# Mutating a nanobody against an Acidisoma DUF2218 protein

The target is a DUF2218 domain-containing protein from Acidisoma, possibly a single domain of it.

Target sequence: MTETVLTIAAGAEARWPTAMPARYMGQLCKHFAHRLRVTLNEKDGSIDFDTGRCVLQAESDVLVMRVEAVSEAELPRLQRVVLSHLQRFAFREMTEADLAAIAWVKA

Starting nanobody, numbered sequentially rather than by an antibody scheme: EVQLVESGGGLVQPGRSLTLSCAASGSTFDGGWSGWYRQAPGKQRELVAAILDGTPSPADSVKGRFTISRDNAKNSIYLQMNSLRPEDTALYYCARDSDLDLDEEYWGQGTQVTVSS

This is the structural model for those sequences.
């Protein structure tokens, strides 16, 4: 069986300040691991979506999220999927306004 | 199609307890995120308690009074509400996370909790 390799055409990165970046990275990865291919280590992880991927890094007090997609059209959808789940896990410290203020830097 | 049905709400006196239930059909509560929201008239919807991979996380405003739990055999989540206060009056909704579904209209009709002195 030949695995399909996604061709990435669009990407963006966001950095979210938090005292618990590894905790939220773990929650994101564990949530998606039931349906998607996920890697999770102490300081990094990844989630393979159908049309892209999310690469995560837990720095000292920042969660770094890179979303990559097969097209510019798919990038916003995957960004919303990642951020909406992060907000649900981090609801004690991230409001919907904080979520809307997260800046994505094109890669 | 996934359906979520909340039940167990009612009119109660302050200091009393209620248990809310949320039954799912069309999918299962597995290891993923699930939660309870509430919305009082004129206020924004707020997340009250969540459970992820068996670990509950109540909001600070209800910590010590409300407990979320999950029963996989009954495909249900619960919210045990103790020491109810008038400010807990709201329409309570359950939510099951969809991995790629961002439609927040994916709610049941909710169950009303009214705490009246």
């Amino acid at each position: 069986m030949t695995e399909t390799v996604l061709t990435i055409a669009a990407g963006a990165e966001a950095r979210w300040p938090t005292a618990m970046p590894a905790r939220y990275m773990g929650q994101l990865c564990k949530h998606f691991a039931h349906r998607l291919r996920v890697t999770l280590n102490e300081k990094d992880g990844s989630i393979d979506f159908d049309t892209g991927r999310c690469v995560l890094q837990a720095e000292s007090d920042v969660l770094v999220m890179r979303v990559e997609a097969v097209s510019e059209a798919e990038l916003p959808r995957l960004q919303r999927v990642v951020l909406s789940h992060l907000q649900r896990f981090a609801f004690r410290e991230m409001t919907e306004a904080d979520l809307a203020a997260i800046a994505w830097v094109k890669a | 199609e996934v359906q979520l049905v909340e039940s167990g709400g009612g009119l109660v006196q302050p200091g009393r307890s209620l248990t809310l239930s949320c039954a799912a059909s069309g999918s299962t509560f597995d290891g993923g995120w699930s939660g309870w929201y509430r919305q009082a008239p004129g206020k924004q919807r707020e997340l009250v308690a969540a459970i992820l991979d068996g670990t509950p996380s109540p909001a600070d405003s209800v910590k010590g009074r409300f407990t979320i739990s999950r029963d996989n055999a009954k495909n249900s989540i619960y919210l045990q509400m103790n020491s109810l206060r008038p400010e807990d009056t709201a329409l309570y909704y359950c939510a099951r996370d969809s991995d790629l579904d961002l439609d927040e209209e994916y709610w049941g009709q909710g169950t009303q909790v009214t705490v009246s002195s």

Every structure and outcome here comes from a computational prediction, and none has been confirmed by experiment.

## Across the binder's CDR loops

The first candidate, W33D in CDR1, is disfavored by the calculation. Neither it nor the starting design is placed reliably on the target, so contacts cannot explain the result.

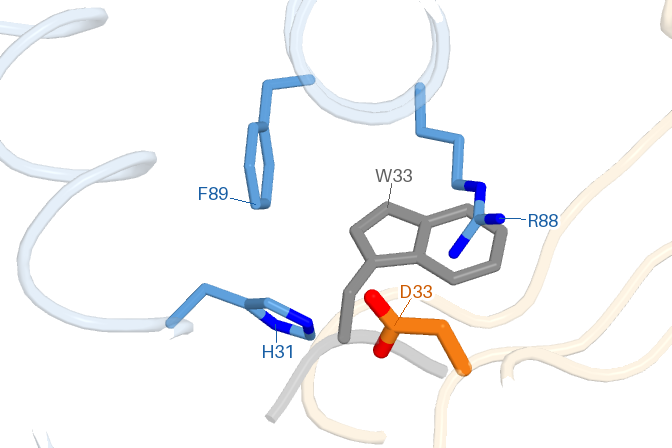
W33D beside target His31, Arg88 and Phe89, with the old side chain gray, the new one orange and target residues blue. Throughout, dashed lines are the polar contacts of just the one model drawn; the text counts only contacts that most of the models share.

Combining W33E in CDR1, P58D and A59S in CDR2, and S98N in CDR3 also lowers predicted affinity. The binding mode stays uncertain, and no single mutation can be blamed. The starting design remains the parent sequence, on which the next candidate is built.

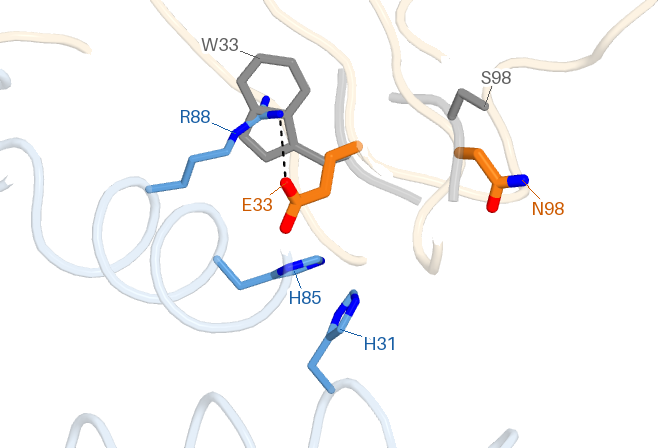
W33E and S98N near target His31, His85 and Arg88, with the old binder laid onto the new pose.

E105Q in CDR3 is predicted to stabilize the complex and is carried forward. A credible binding mode appears, with binder Gln105 resting against target Arg88. Glutamine keeps the length of glutamate but drops its charge. Why that helps beside an arginine is unclear without a reliable earlier structure to compare.

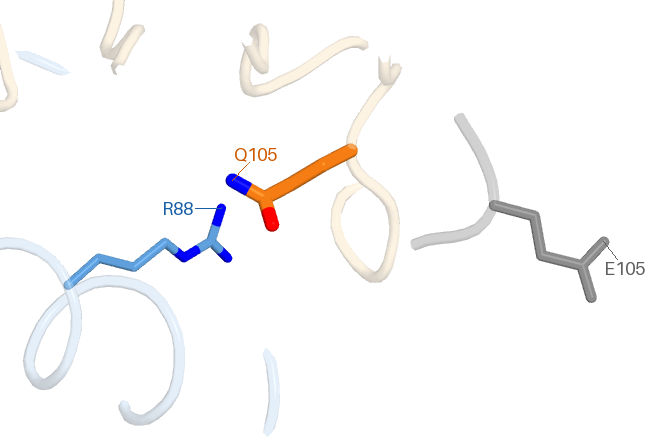
E105Q beside target Arg88, with the old binder superimposed on the new pose.

## CDR2 and the target surface around Phe91 and His31

With S57D in CDR2, predicted affinity rises sharply, and the mutation joins the parent sequence. Binder Ser57 lies against target Phe91. Aspartate keeps that contact and adds salt bridges to target Arg23 and Arg92, a charge match that probably explains much of the gain. Elsewhere, binder Asp53 gains a hydrogen bond to target His34, and binder Lys63 no longer sits close to the like-charged target Arg92.

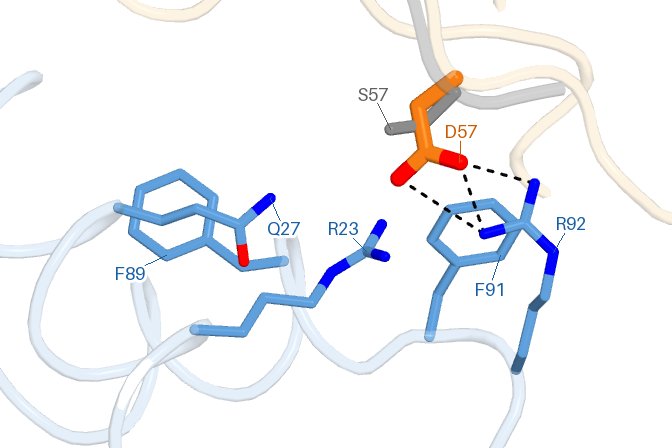
S57D with target Arg23, Gln27, Phe89, Phe91 and Arg92.

L52F, also in CDR2, is predicted to bind more weakly. Binder Leu52 touches target Gln27 and His31, and the larger ring reaches target Lys30 and Phe89 as well. Binder Asp53 gains a salt bridge to target Lys30, but CDR1 loses ground: binder Gly31 and Trp33 give up backbone hydrogen bonds to target His34 and His31, respectively. The extra bulk may dislodge the neighboring loop.

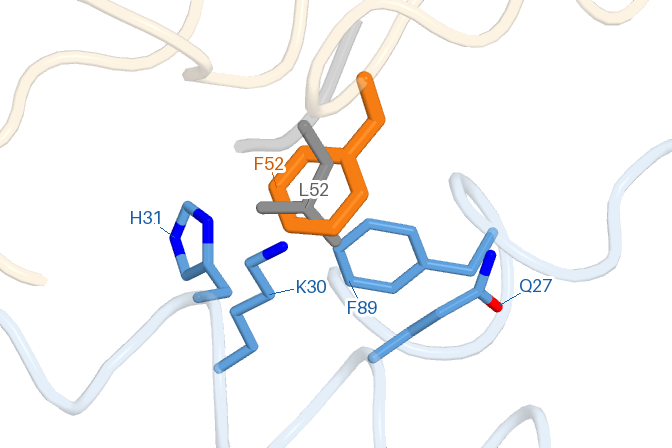
L52F among target Gln27, Lys30, His31 and Phe89.

## CDR3 and target Arg35

D99E in CDR3 weakens the modelled interaction. Binder Asp99 only grazes target Arg35, while the longer glutamate lies against it and forms a salt bridge. However, binder Ser98 loses its backbone hydrogen bond to that arginine, and binder Leu102 loses contact with target Phe32. The new ion pair apparently does not repay these losses.

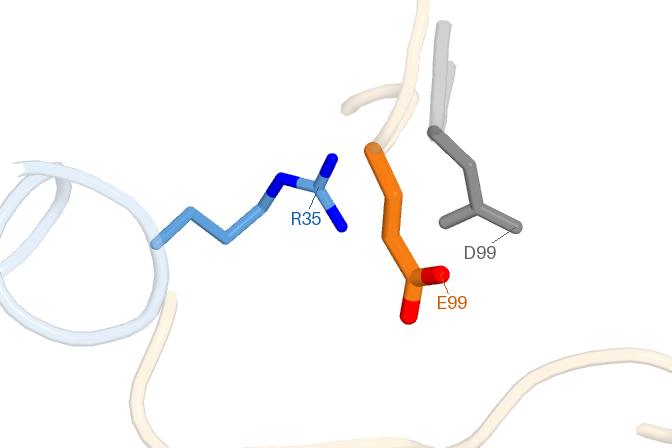
D99E next to target Arg35.

The next candidate combines P58Y in CDR2 with D97P, D99E and L102W in CDR3. It is favored by the calculation, and all four mutations enter the parent sequence. Binder Trp102 keeps leucine's contacts with target Phe32 and Val81, and trades target Phe49 for Arg35 and Leu36. Binder Pro97 sits against target His31 and His85, giving up aspartate's hydrogen bonds to them and its salt bridge to target Arg88.

Binder Glu99 leans on target Arg35, while binder Tyr58 only brushes target Phe91 and Arg92, without the earlier backbone hydrogen bond to the latter. Better nonpolar packing could outweigh the lost polar contacts, but no one mutation can be credited. D99E was disfavored alone, so it may simply be a passenger.

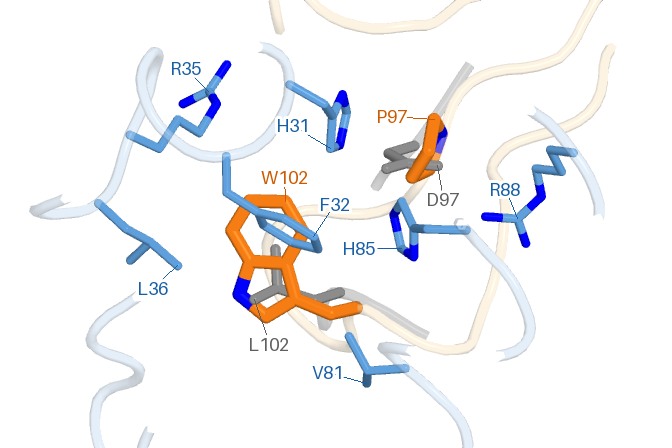
L102W and D97P with target His31, Phe32, Arg35, Leu36, Val81, His85 and Arg88.

## CDR1, CDR2 and target His34

On the new parent sequence, L52F is predicted to destabilize the complex greatly. Leucine and phenylalanine both touch target Gln27, His31 and Phe89, so the ring finds no new partner. Meanwhile, binder Asp30 loses its hold on target His34 and its salt bridge to target Arg35. Again, bulk here seems to come at the expense of CDR1.

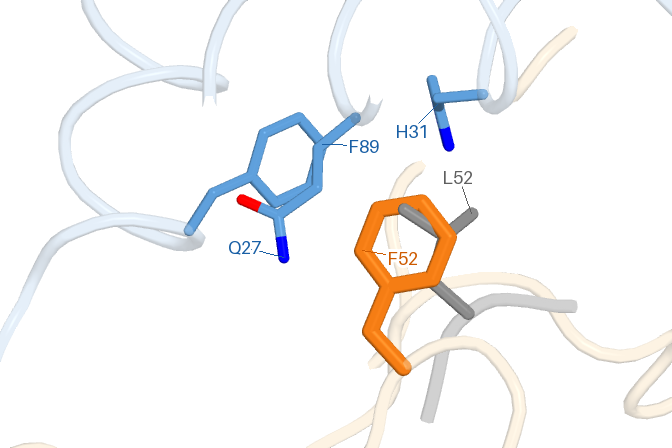
L52F with target Gln27, His31 and Phe89.

Predicted affinity falls steeply with F29S in CDR1. Neither side chain makes a steady contact with the target, yet binder Asp30 stops resting against target His34, and binder Asp53 loses its hydrogen bond to it. Binder Phe29 plausibly supports the loop's shape from within, as aromatic residues in this part of a nanobody often do.

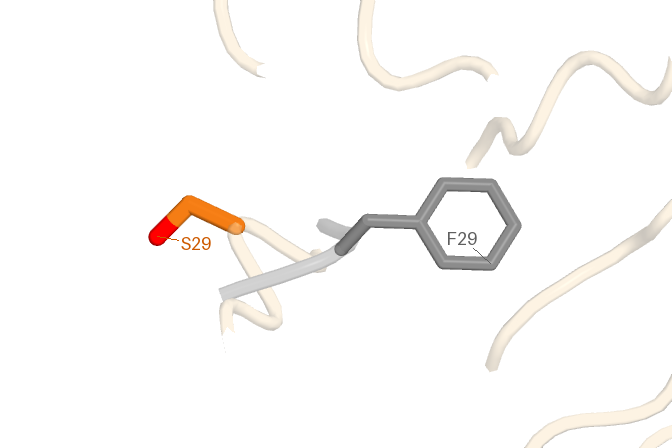
F29S, with the old binder laid onto the new pose and no target residue near enough to draw.

A candidate carrying G31D, L52F, D101H and Q105L, spread over all three loops, is strongly disfavored. Binder Asp31 lacks glycine's backbone hydrogen bond to target His34, binder His101 loses a faint contact with target Arg77, and binder Leu105 still meets target Arg88. Binder Phe52 adds a contact with target Lys30, and binder Asp53 and Asp60 gain salt bridges, but binder Asp30 again lets go of target His34 and Arg35. This resembles L52F alone, although the other mutations may contribute.

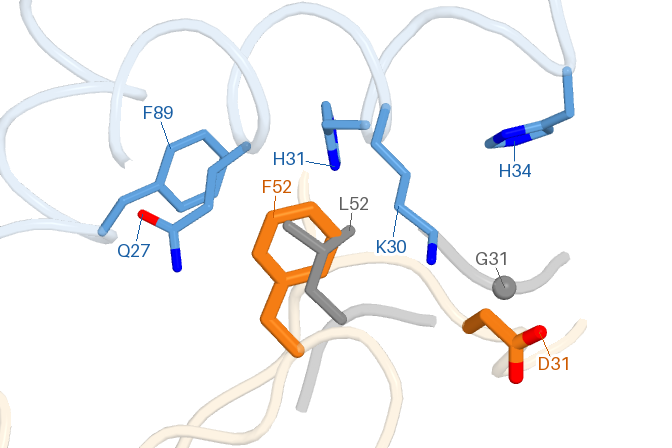
L52F and G31D with target Gln27, Lys30, His31, His34 and Phe89.

D30S in CDR1 is predicted to bind more weakly. Binder Asp30 lies against target His34, makes a backbone hydrogen bond to it and pairs with target Arg35. Serine keeps none of this, and the hydrogen bond from binder Asp53 to target His34 also disappears. The carboxylate probably helps anchor the loop on this basic patch.

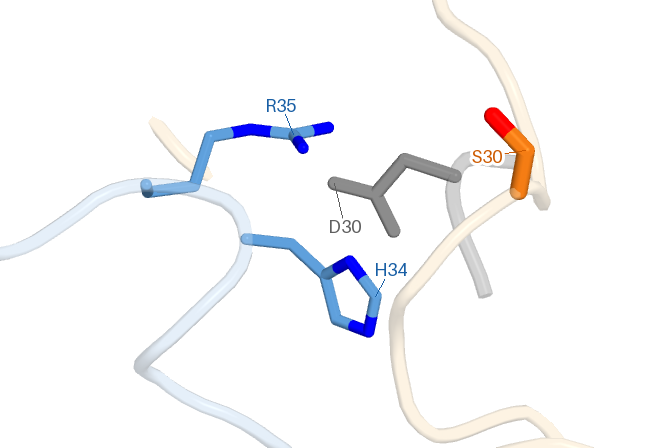
D30S beside target His34 and Arg35.

D53E in CDR2 leaves predicted affinity essentially unchanged, so the parent sequence keeps Asp53. Glutamate preserves the hydrogen bond to target His34 and also reaches target Lys30. There seems to be room for a longer acid, but no benefit from it.

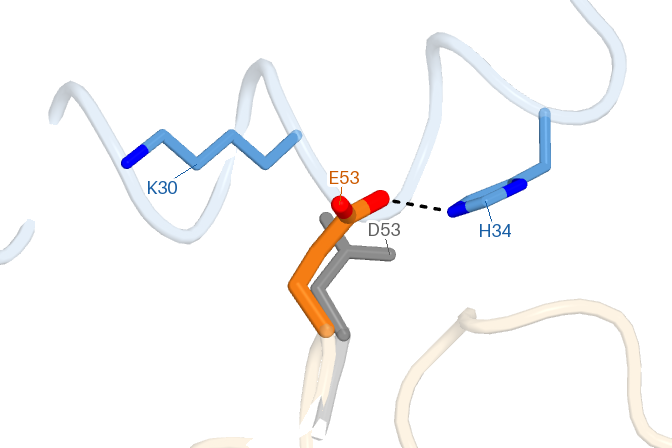
D53E with target Lys30 and His34.

At the same position, D53Q makes the modelled interaction weaker. Glutamine touches target Lys30 and hydrogen-bonds to its backbone rather than to target His34, and binder Asp30 no longer rests on that histidine. Since the similarly sized glutamate is tolerated, the likely cause is the missing charge or the redirected hydrogen bond.

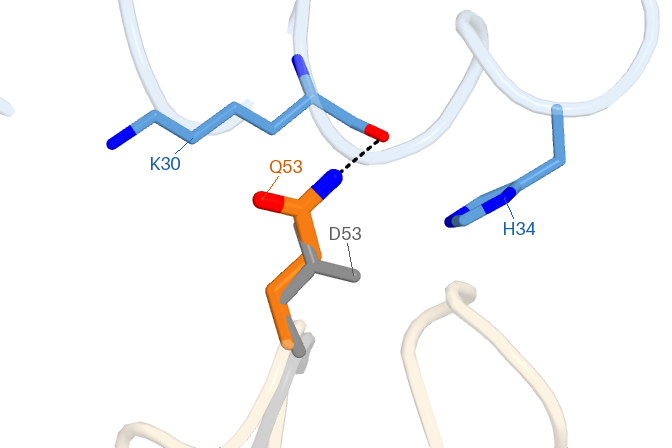
D53Q with target Lys30 and His34.

## Around target His31, Arg88 and the flanking arginines

P97L in CDR3 is predicted to destabilize the complex substantially. Leucine keeps proline's contacts with target His31 and His85 and adds target Arg88. Although some other contacts form, binder Trp33 no longer lies against target His31, binder Trp102 leaves target Arg35, and binder Asp53 loses its bond to target His34. Proline's compact, rigid ring may let the surrounding residues seat properly.

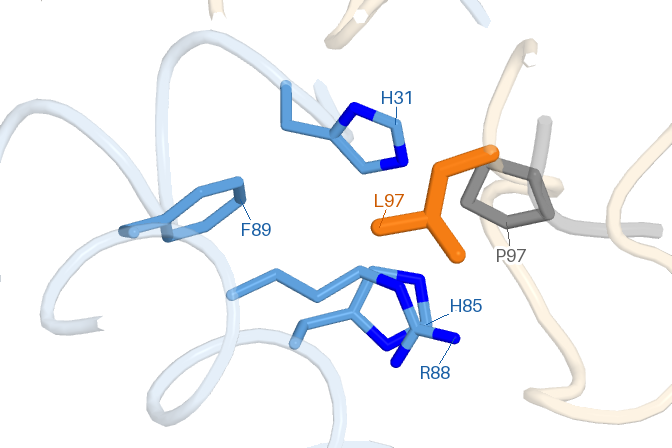
P97L among target His31, His85, Arg88 and Phe89.

With Q105R in CDR3, predicted affinity drops sharply. The binder's new arginine still touches target Arg88, as glutamine does, but now places positive charge beside it. Repulsion is the natural explanation, though charge cannot be the whole story at this position, since neutral glutamine is also favored over glutamate.

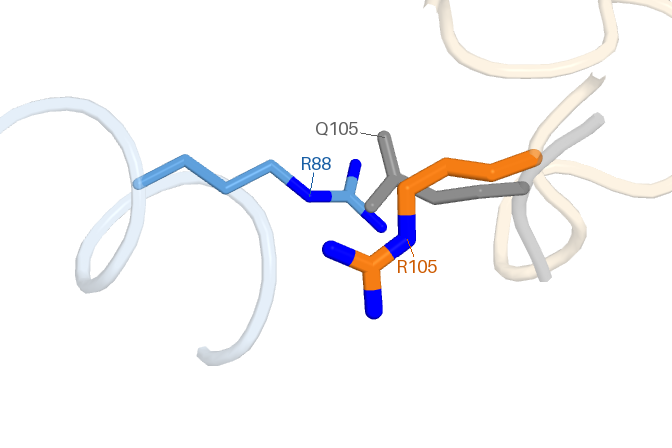
Q105R beside target Arg88.

G32Y in CDR1 is heavily disfavored by the calculation. Binder Gly32 makes only glancing contact with target His31 and His34, and with tyrosine the nanobody can no longer be placed reliably. The site may lack room for a ring, or the loop may need glycine's backbone freedom.

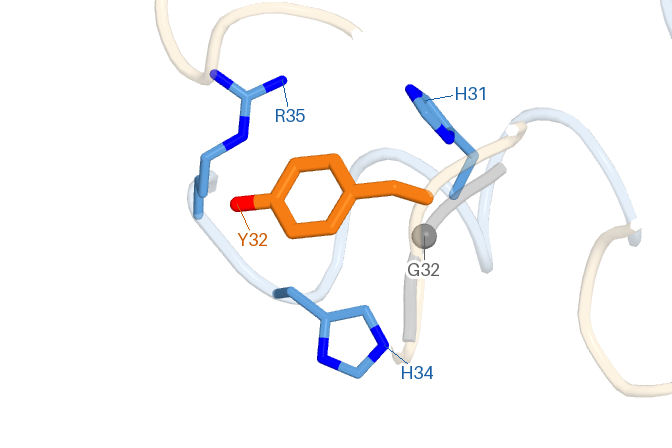
G32Y near target His31, His34 and Arg35.

Together, D30E in CDR1, D57I in CDR2, and E99D and L100W in CDR3 make the modelled interaction much weaker, and no dependable binding mode remains. In the parent sequence, Asp30 and Glu99 meet target Arg35, Asp57 pairs with target Arg23 and Arg92, and Leu100 has no steady partner. Isoleucine cannot form salt bridges, which makes D57I a reasonable suspect, but its effect is not isolated.

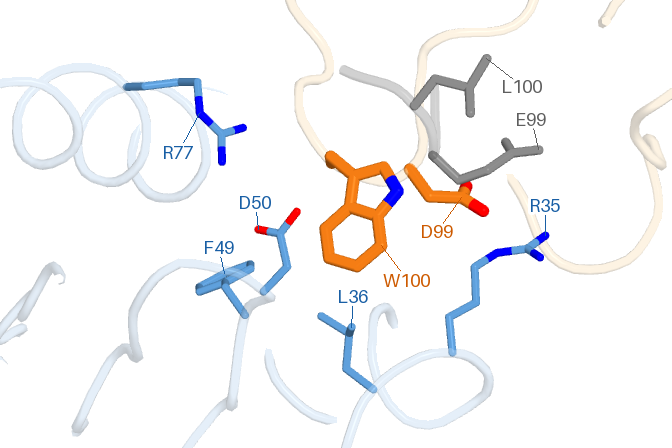
E99D and L100W with target Arg35, Leu36, Phe49, Asp50 and Arg77.

## The interface as a whole

The best design overall carries S57D, P58Y, D97P, D99E, L102W and E105Q. It has a confidently modelled interface and is predicted to bind far more tightly than the starting nanobody.

Final sequence: EVQLVESGGGLVQPGRSLTLSCAASGSTFDGGWSGWYRQAPGKQRELVAAILDGTPDYADSVKGRFTISRDNAKNSIYLQMNSLRPEDTALYYCARPSELDWDEQYWGQGTQVTVSS

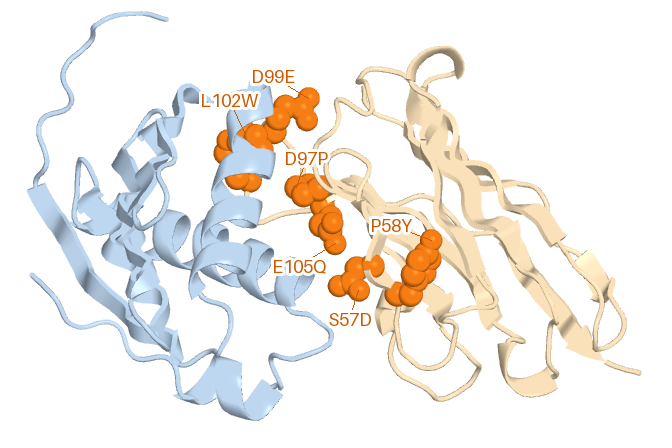
The final complex, with the target pale blue, the binder pale orange and side chains that differ from the start as orange spheres.

The predictions favor a binder that meets this target's arginines with well-placed acids. The clearest cases are binder Asp57, facing target Arg23 and Arg92, and binder Asp30, facing target Arg35. Binder position 53 accepts either aspartate or glutamate beside target His34. Binder Asp103 also pairs with target Arg80, though no candidate tests it. Charge matching has limits: beside target Arg88, binder position 105 does better with glutamine than with glutamate or arginine.

Among these charges, the favored design supplies nonpolar surfaces. Binder Trp33, Leu52 and Pro97 gather around target His31, framework Leu47 of the binder covers target Phe91, and binder Trp102 lies on target Phe32, Leu36 and Val81. The support for Trp102 comes only from a combined candidate.

The calculations argue for keeping the binder's CDR1 intact, including Phe29 and Gly32, which have little or no direct contact. They disfavor phenylalanine at binder position 52, leucine at 97 and positive charge at 105. More generally, they disfavor mutations that gain a local contact while loosening the binder's hold on target His31, His34 and Arg35.